The target is the large polyvalent protein-associated domain-containing protein from bacteria.

Target sequence: MNGMNKTEGMTVEEVMRRDKRFRYMLLARLQSDCEYYLGFGNRSTGRLWAGDEARQIEWMTRLYDGFPEDEKPRWLTREEIAEYANRMLVDR

Starting minibinder sequence: NKELLKAMDENLDFMLEPPGPVPPPTKEDMEHFGRWAAEKTERVFDNAVDDPEDKKIVKKYAKRILRVFKKAIKSGDYDVEKAIEEIKNQ

The two are predicted to dock like this:
Amino acid sequence: MNGMNKTEGMTVEEVMRRDKRFRYMLLARLQSDCEYYLGFGNRSTGRLWAGDEARQIEWMTRLYDGFPEDEKPRWLTREEIAEYANRMLVDR
Amino acid sequence: NKELLKAMDENLDFMLEPPGPVPPPTKEDMEHFGRWAAEKTERVFDNAVDDPEDKKIVKKYAKRILRVFKKAIKSGDYDVEKAIEEIKNQ
């Protein structure tokens, strides 16, 4: 349990130095948190890895943009991130 | 492949561990977590591995996630950490 909490407080630079598999795992976790927040989580921030809505979207965007085009995840698009941002930050 | 299984175990923690104290999961939460963890484990690792045998291992792991969460839901045992440990011990 404590070893998994080591990702708390990581900077984007530290994350971008990790291998591709780690970065995909974190990005998938960030997306999962957004889906929970917007669904059964009733906009609770308690499961958001980044702590709040704005930080969550910032992390997703920076991680996503940090992948070269040929390494972008096949399961997440920039359009989907923009939709999360709209639903979590604008259409509150 | 022991390294792949270990990586998927670590991913499971990543996907499901809350960043701090949270209320106990509801049944609906457990359904969401199980489906999401299985789907994303498969997609993330399918993206990350090239060997067809490794892709088969990833699919089996995703099915294991679904099976364990389905069992937990059926028994009313809404404990994500217990489900994680059961998945890792299969």

All structures and changes in binding described here are computational predictions, not measurements.

## Candidate 1: F14G

With F14G, computed binding goes down sharply. In the parent, the best design so far, F14 on helix 1 rests against target T7, F22 and M25, and its backbone hydrogen-bonds to target R29. The mutant cannot be placed reliably. Glycine removes the side chain and favors helices poorly, and either effect could contribute.

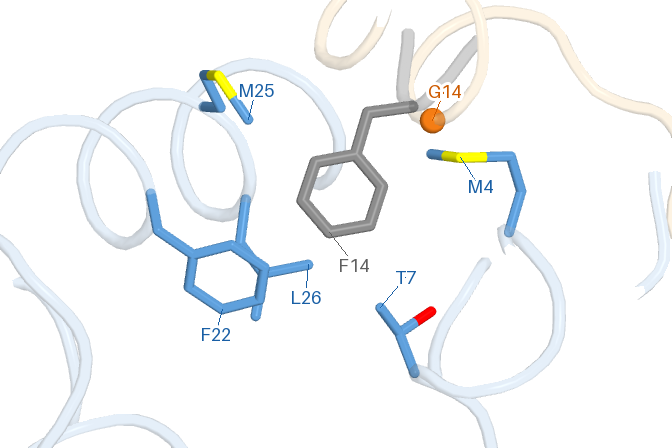
F14G laid onto the parent's pose near target T7, F22 and M25, with the old side chain gray, the new residue orange and target residues blue. Each close-up shows one of several predicted models, with close polar atoms joined by dashes; a bond that most other predictions lack is treated as absent in the text.

## Candidate 2: D13E

D13E leaves computed binding about level. Neither acid makes a lasting target contact from this helix 1 position. Elsewhere, binder N47 loses its hydrogen bond to target W75 at no evident cost.

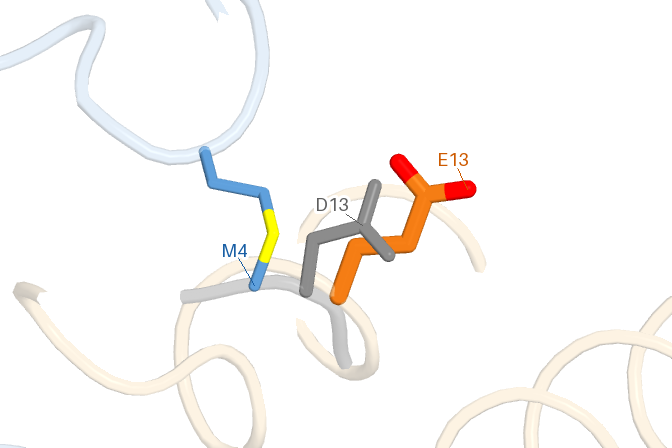
D13E with target M4.

## Candidate 3: K40E

Computed binding goes down with K40E. The parent's lysine, on helix 2, touches target A28 and hydrogen-bonds to target Q31, whereas the mutant's position is uncertain. Glutamate is shorter, and its negative charge may be unwelcome near target E35.

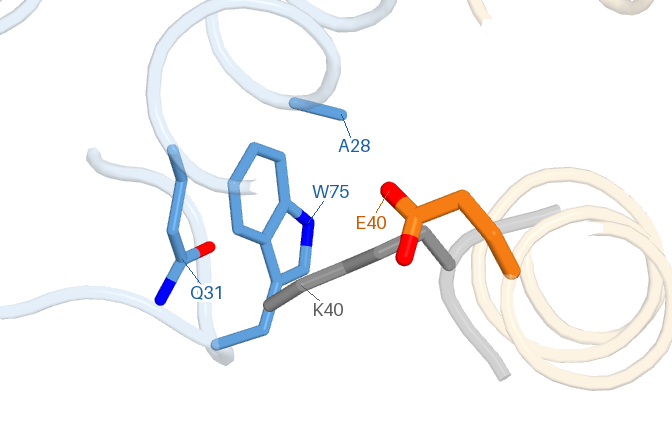
K40E with target A28, Q31 and W75.

## Candidate 4: D29I

D29I makes little difference to computed binding. Aspartate on helix 2 lies against target Y36 and hydrogen-bonds to it, while isoleucine meets target F40 instead. Binder V22 also leaves target G46, and binder H32 leaves target E35 and Y36. The new nonpolar contact may offset these losses.

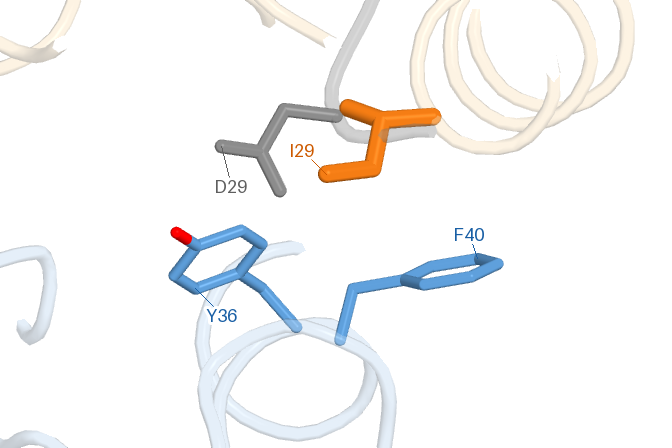
D29I with target Y36 and F40.

## Candidate 5: D13M

Computed binding holds steady with D13M. Methionine, like both acids, finds no consistent partner, suggesting that position 13 contributes little to the interface. Binder V44, F45 and N47 lose contacts with target Y24, M25 and the R74 backbone, respectively, without apparent penalty.

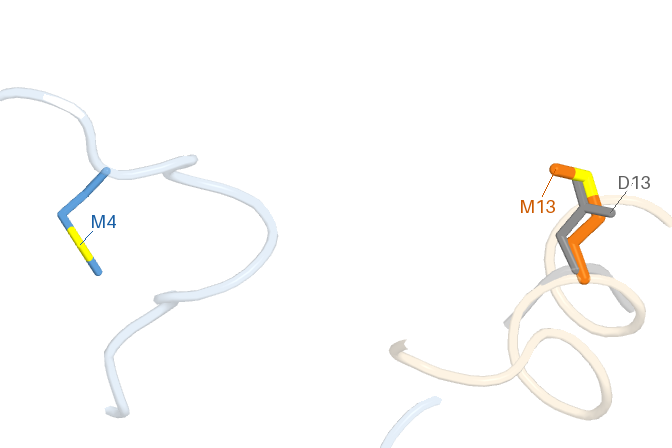
D13M with target M4.

## Candidate 6: E17W

E17W brings computed binding down. The parent's E17 sits in the loop between helices 1 and 2 and hydrogen-bonds through its backbone to target R29. No dependable complex emerges with tryptophan, whose rigid, bulky ring may be hard to accommodate while preserving that bond.

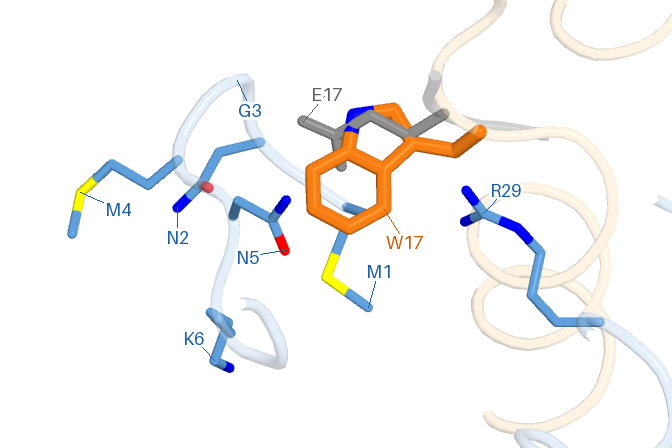
E17W with target M1 through K6 and R29.

## Candidate 7: P19Y

With P19Y, computed binding falls. This loop proline nestles against target R47 and W49, but the tyrosine mutant has no well-defined placement. Proline restricts the backbone, so its replacement may cost both a compact fit and the loop's shape.

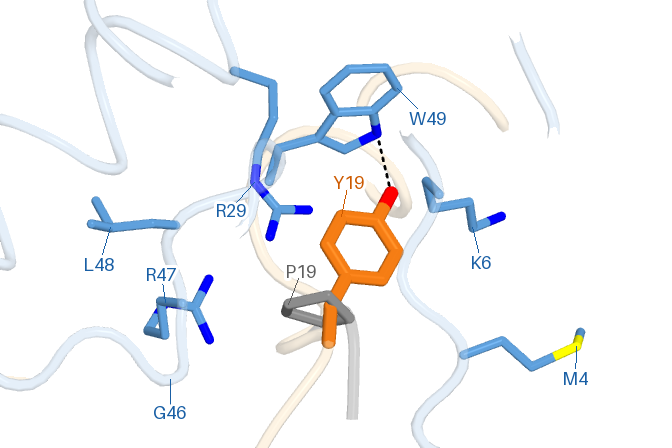
P19Y with target G46, R47, L48 and W49.

## Candidate 8: V44L

V44L lowers computed binding. Valine on helix 2 fits among target Y24, M25 and W75. Leucine is also hydrophobic, but its longer side chain may crowd this patch, although the mutant complex is too uncertain to show how.

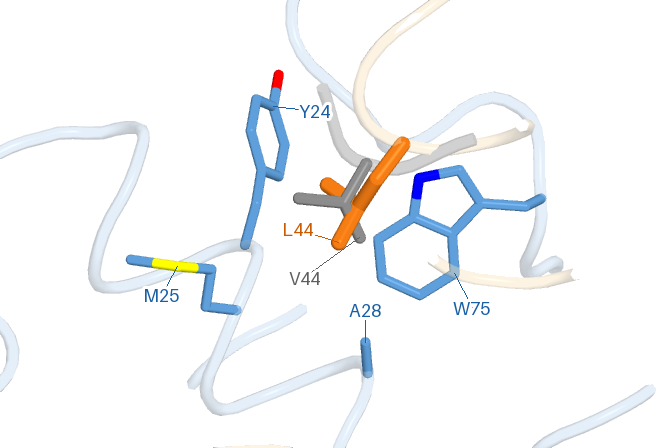
V44L with target Y24, M25, A28 and W75.

## Candidate 9: V44I

Computed binding also goes down with V44I. Again, no reliable arrangement replaces valine's contacts with target Y24, M25 and W75. Isoleucine keeps valine's branching next to the backbone but, like leucine, adds a carbon, so together these mutations suggest a tight limit on size.

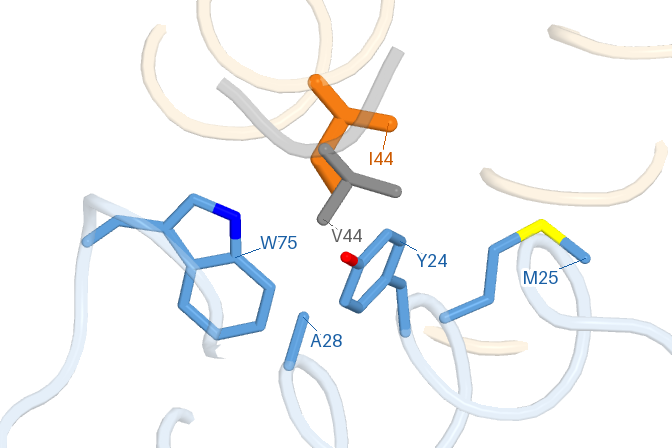
V44I with target Y24, M25, A28 and W75.

## Candidate 10: F33L

F33L sends computed binding down. The parent's ring, on helix 2, lies against target Y36 and R47, while the mutant's contacts remain unresolved. A flat aromatic face suits both tyrosine and arginine, and leucine probably cannot supply an equivalent surface.

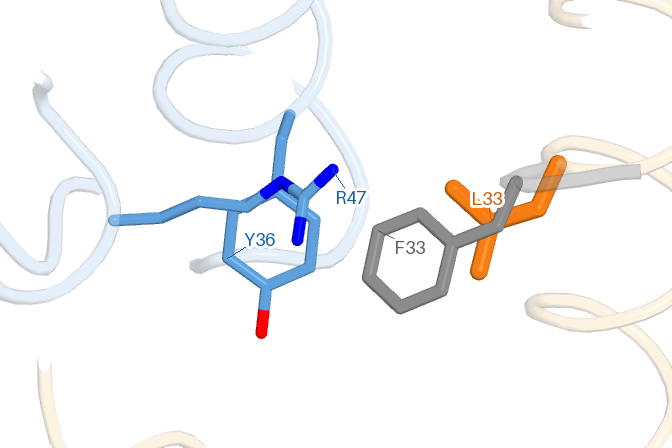
F33L with target Y36 and R47.

## Candidate 11: E17R

With E17R, computed binding is essentially unchanged. The backbone hydrogen bond to target R29 survives the charge reversal, suggesting that charge matters little here. Binder F14 gains contact with target L26, while binder N47 loses its bond to the backbone of target R74.

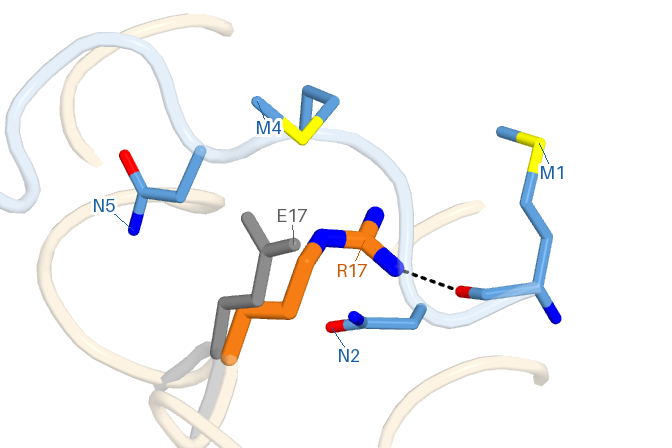
E17R with target M1, N2, M4 and N5.

## Candidate 12: F14Q

Computed binding drops with F14Q. The mutant has no trustworthy placement, and a polar amide is probably a poor substitute for phenylalanine against the largely nonpolar surface of target T7, F22 and M25. The starting design is still the parent.

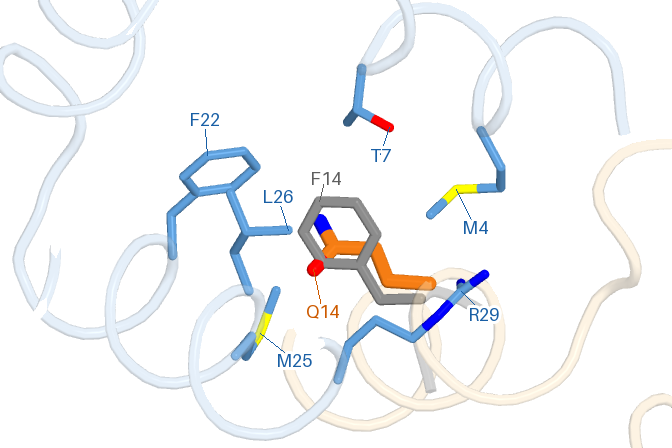
F14Q laid onto the parent's pose, with target T7, F22, M25 and R29.

## Candidate 13: W36S

With W36S, computed binding goes up greatly. Tryptophan on helix 2 covers target Q31, S32 and E35 and hydrogen-bonds to S32, whereas serine keeps only the hydrogen bond. Binder K40 gives up its bond to target Q31, but now touches target S32 and forms a salt bridge with target E35. Binder V44 and F45 lose contact with target W75 and M25, respectively.

Removing the large ring plausibly lets the lysine reach an oppositely charged partner. A residue with extensive contacts can thus still obstruct a neighbor. W36S is carried forward.

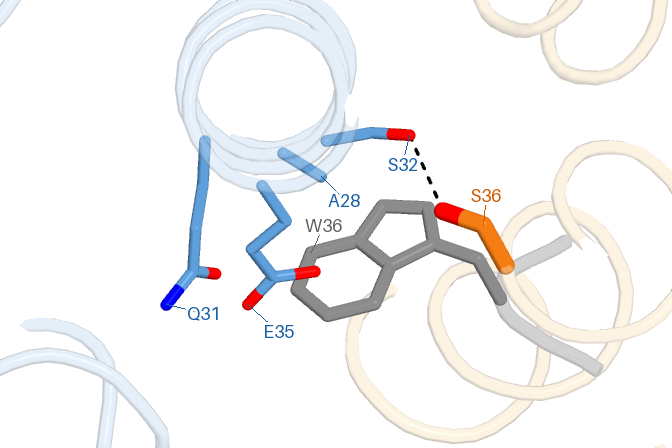
W36S with target A28, Q31, S32 and E35.

## Candidate 14: D29N

D29N takes computed binding far below that of the new parent. Aspartate's packing and hydrogen bond with target Y36 disappear, and asparagine only grazes target F40. Binder F14 loses target F22, and binder M15 leaves target A28 and R29, its backbone bonding to target R47 instead. Binder G20 gains a backbone bond with target G46, and binder H32 meets target F40.

The neutral amide may accept tyrosine's hydrogen bond less well, letting the binder shift. However, D29I loses that bond harmlessly in the earlier parent, so the bond alone cannot explain the drop. D29 stays.

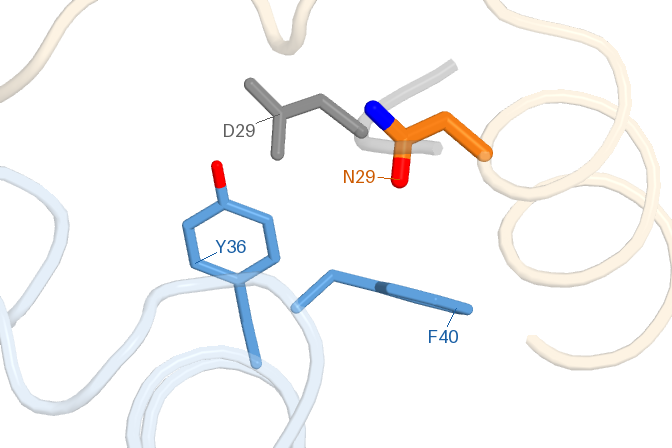
D29N with target Y36 and F40.

## Candidate 15: E28Q

E28Q has no appreciable effect on computed binding. Both side chains lean on target F40 from helix 2, a contact that seems not to require charge. The parent keeps E28.

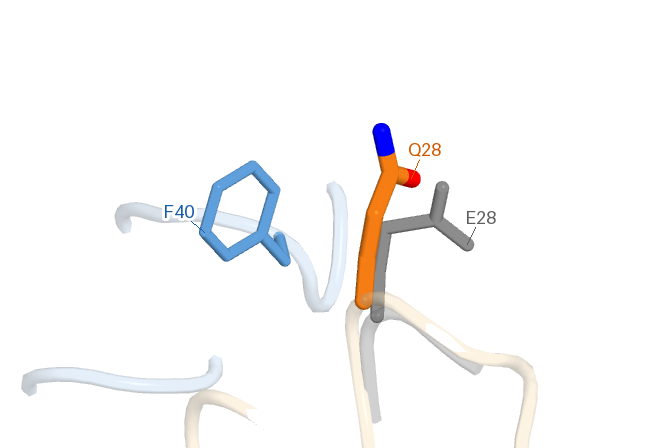
E28Q with target F40.

## Candidate 16: F14L

Computed binding goes up with F14L. Where phenylalanine meets target T7, F22 and M25, leucine settles against target M25 and L26, retaining the backbone bond to target R29. Read alongside glycine and glutamine, this suggests a site that needs hydrophobic bulk but fits a branched chain better than a ring. F14L joins W36S in the parent.

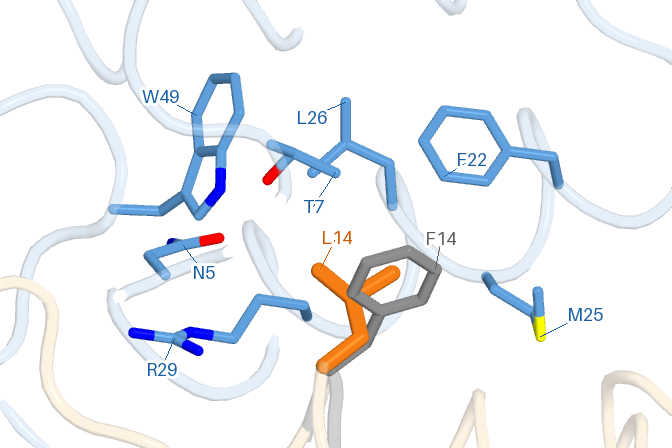
F14L with target T7, F22, M25, L26 and R29.

## Candidate 17: H32F

H32F raises computed binding. In the parent, this helix 2 histidine contacts target E35 and Y36. Phenylalanine keeps both and adds target F40, and its less polar ring probably suits these aromatic neighbors better. The mutation is retained.

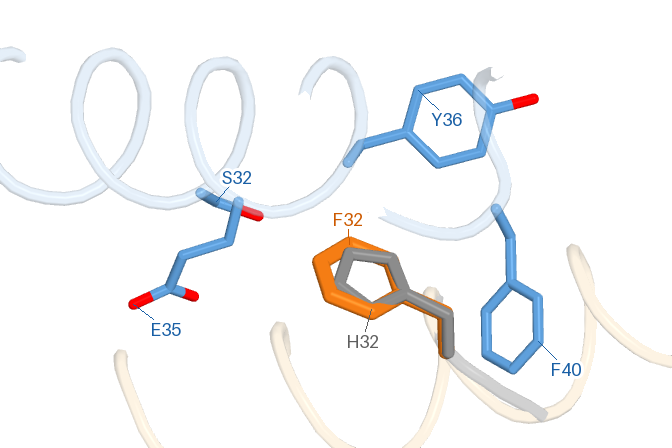
H32F with target S32, E35, Y36 and F40.

## Candidate 18: N47D

Computed binding stays about the same with N47D. Asparagine on helix 2 hydrogen-bonds to target R74, while aspartate forms a salt bridge with it, touches target Y24 and hydrogen-bonds to target W75. The added contacts bring no clear benefit, perhaps because stripping water from a charged group is costly. The parent keeps N47.

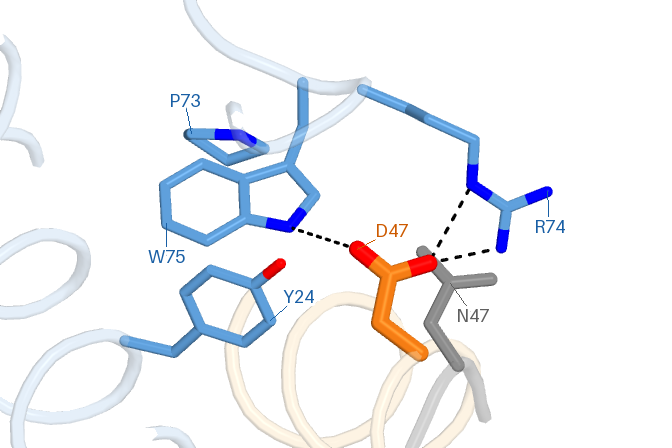
N47D with target Y24, R74 and W75.

## Candidate 19: E17Q

E17Q leaves computed binding roughly where it is. Glutamine gives up the parent's salt bridge with target K6 but lies against target G3, M4 and N5, and binder P19 gains target E8. As with arginine, the backbone bond to target R29 persists. The mutation is not kept.

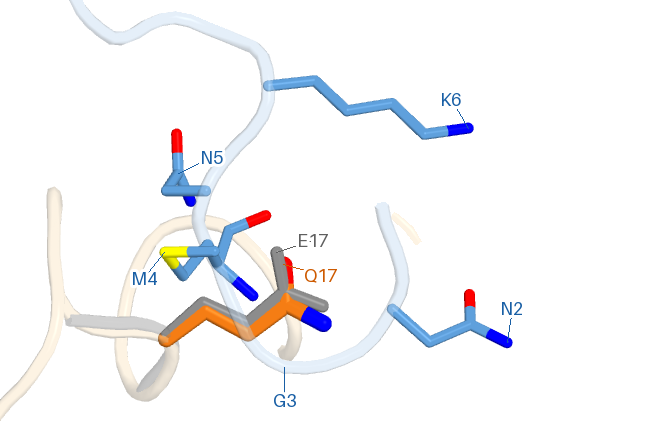
E17Q with target G3, M4, N5 and K6.

## The final design and the target's preferences

The best design is candidate 17, F14L/H32F/W36S, whose computed binding is far above that of the starting design and whose interface is predicted with confidence.

Final sequence: NKELLKAMDENLDLMLEPPGPVPPPTKEDMEFFGRSAAEKTERVFDNAVDDPEDKKIVKKYAKRILRVFKKAIKSGDYDVEKAIEEIKNQ

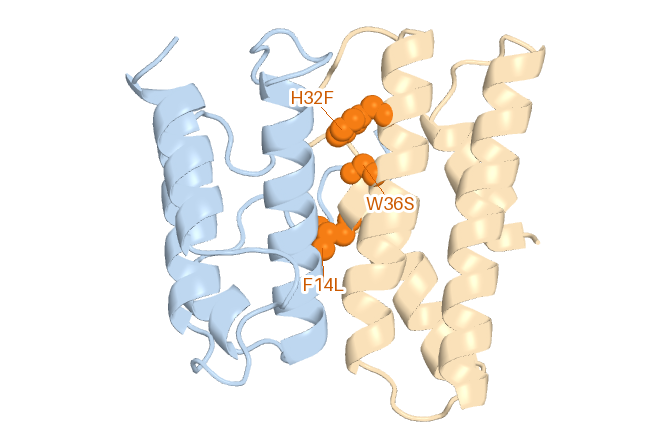
The final complex, with the target pale blue, the binder pale orange and the F14L/H32F/W36S side chains as orange spheres.

The predictions favor closely fitted hydrophobic side chains around target M25: leucine at binder position 14 and valine at 44, accompanied by binder N11, M15 and F45. Around target Y36 and F40, they favor phenylalanine at binder positions 32 and 33, with aspartate retained at 29. Between these patches, they favor a small serine at binder position 36, which bonds to target S32 and appears to leave room for binder K40 to pair with target E35. In the binder's loop, they favor keeping P19 against target R47 and W49, along with the backbone bond from position 17 to target R29.

Binder positions 13, 28 and 47 tolerate the mutations tried, and 17 accepts flexible polar residues. For predicted binding, the choices to avoid are glycine or glutamine at 14, tryptophan at 17 or 36, tyrosine at 19, asparagine at 29, leucine at 33, glutamate at 40 and added bulk at 44.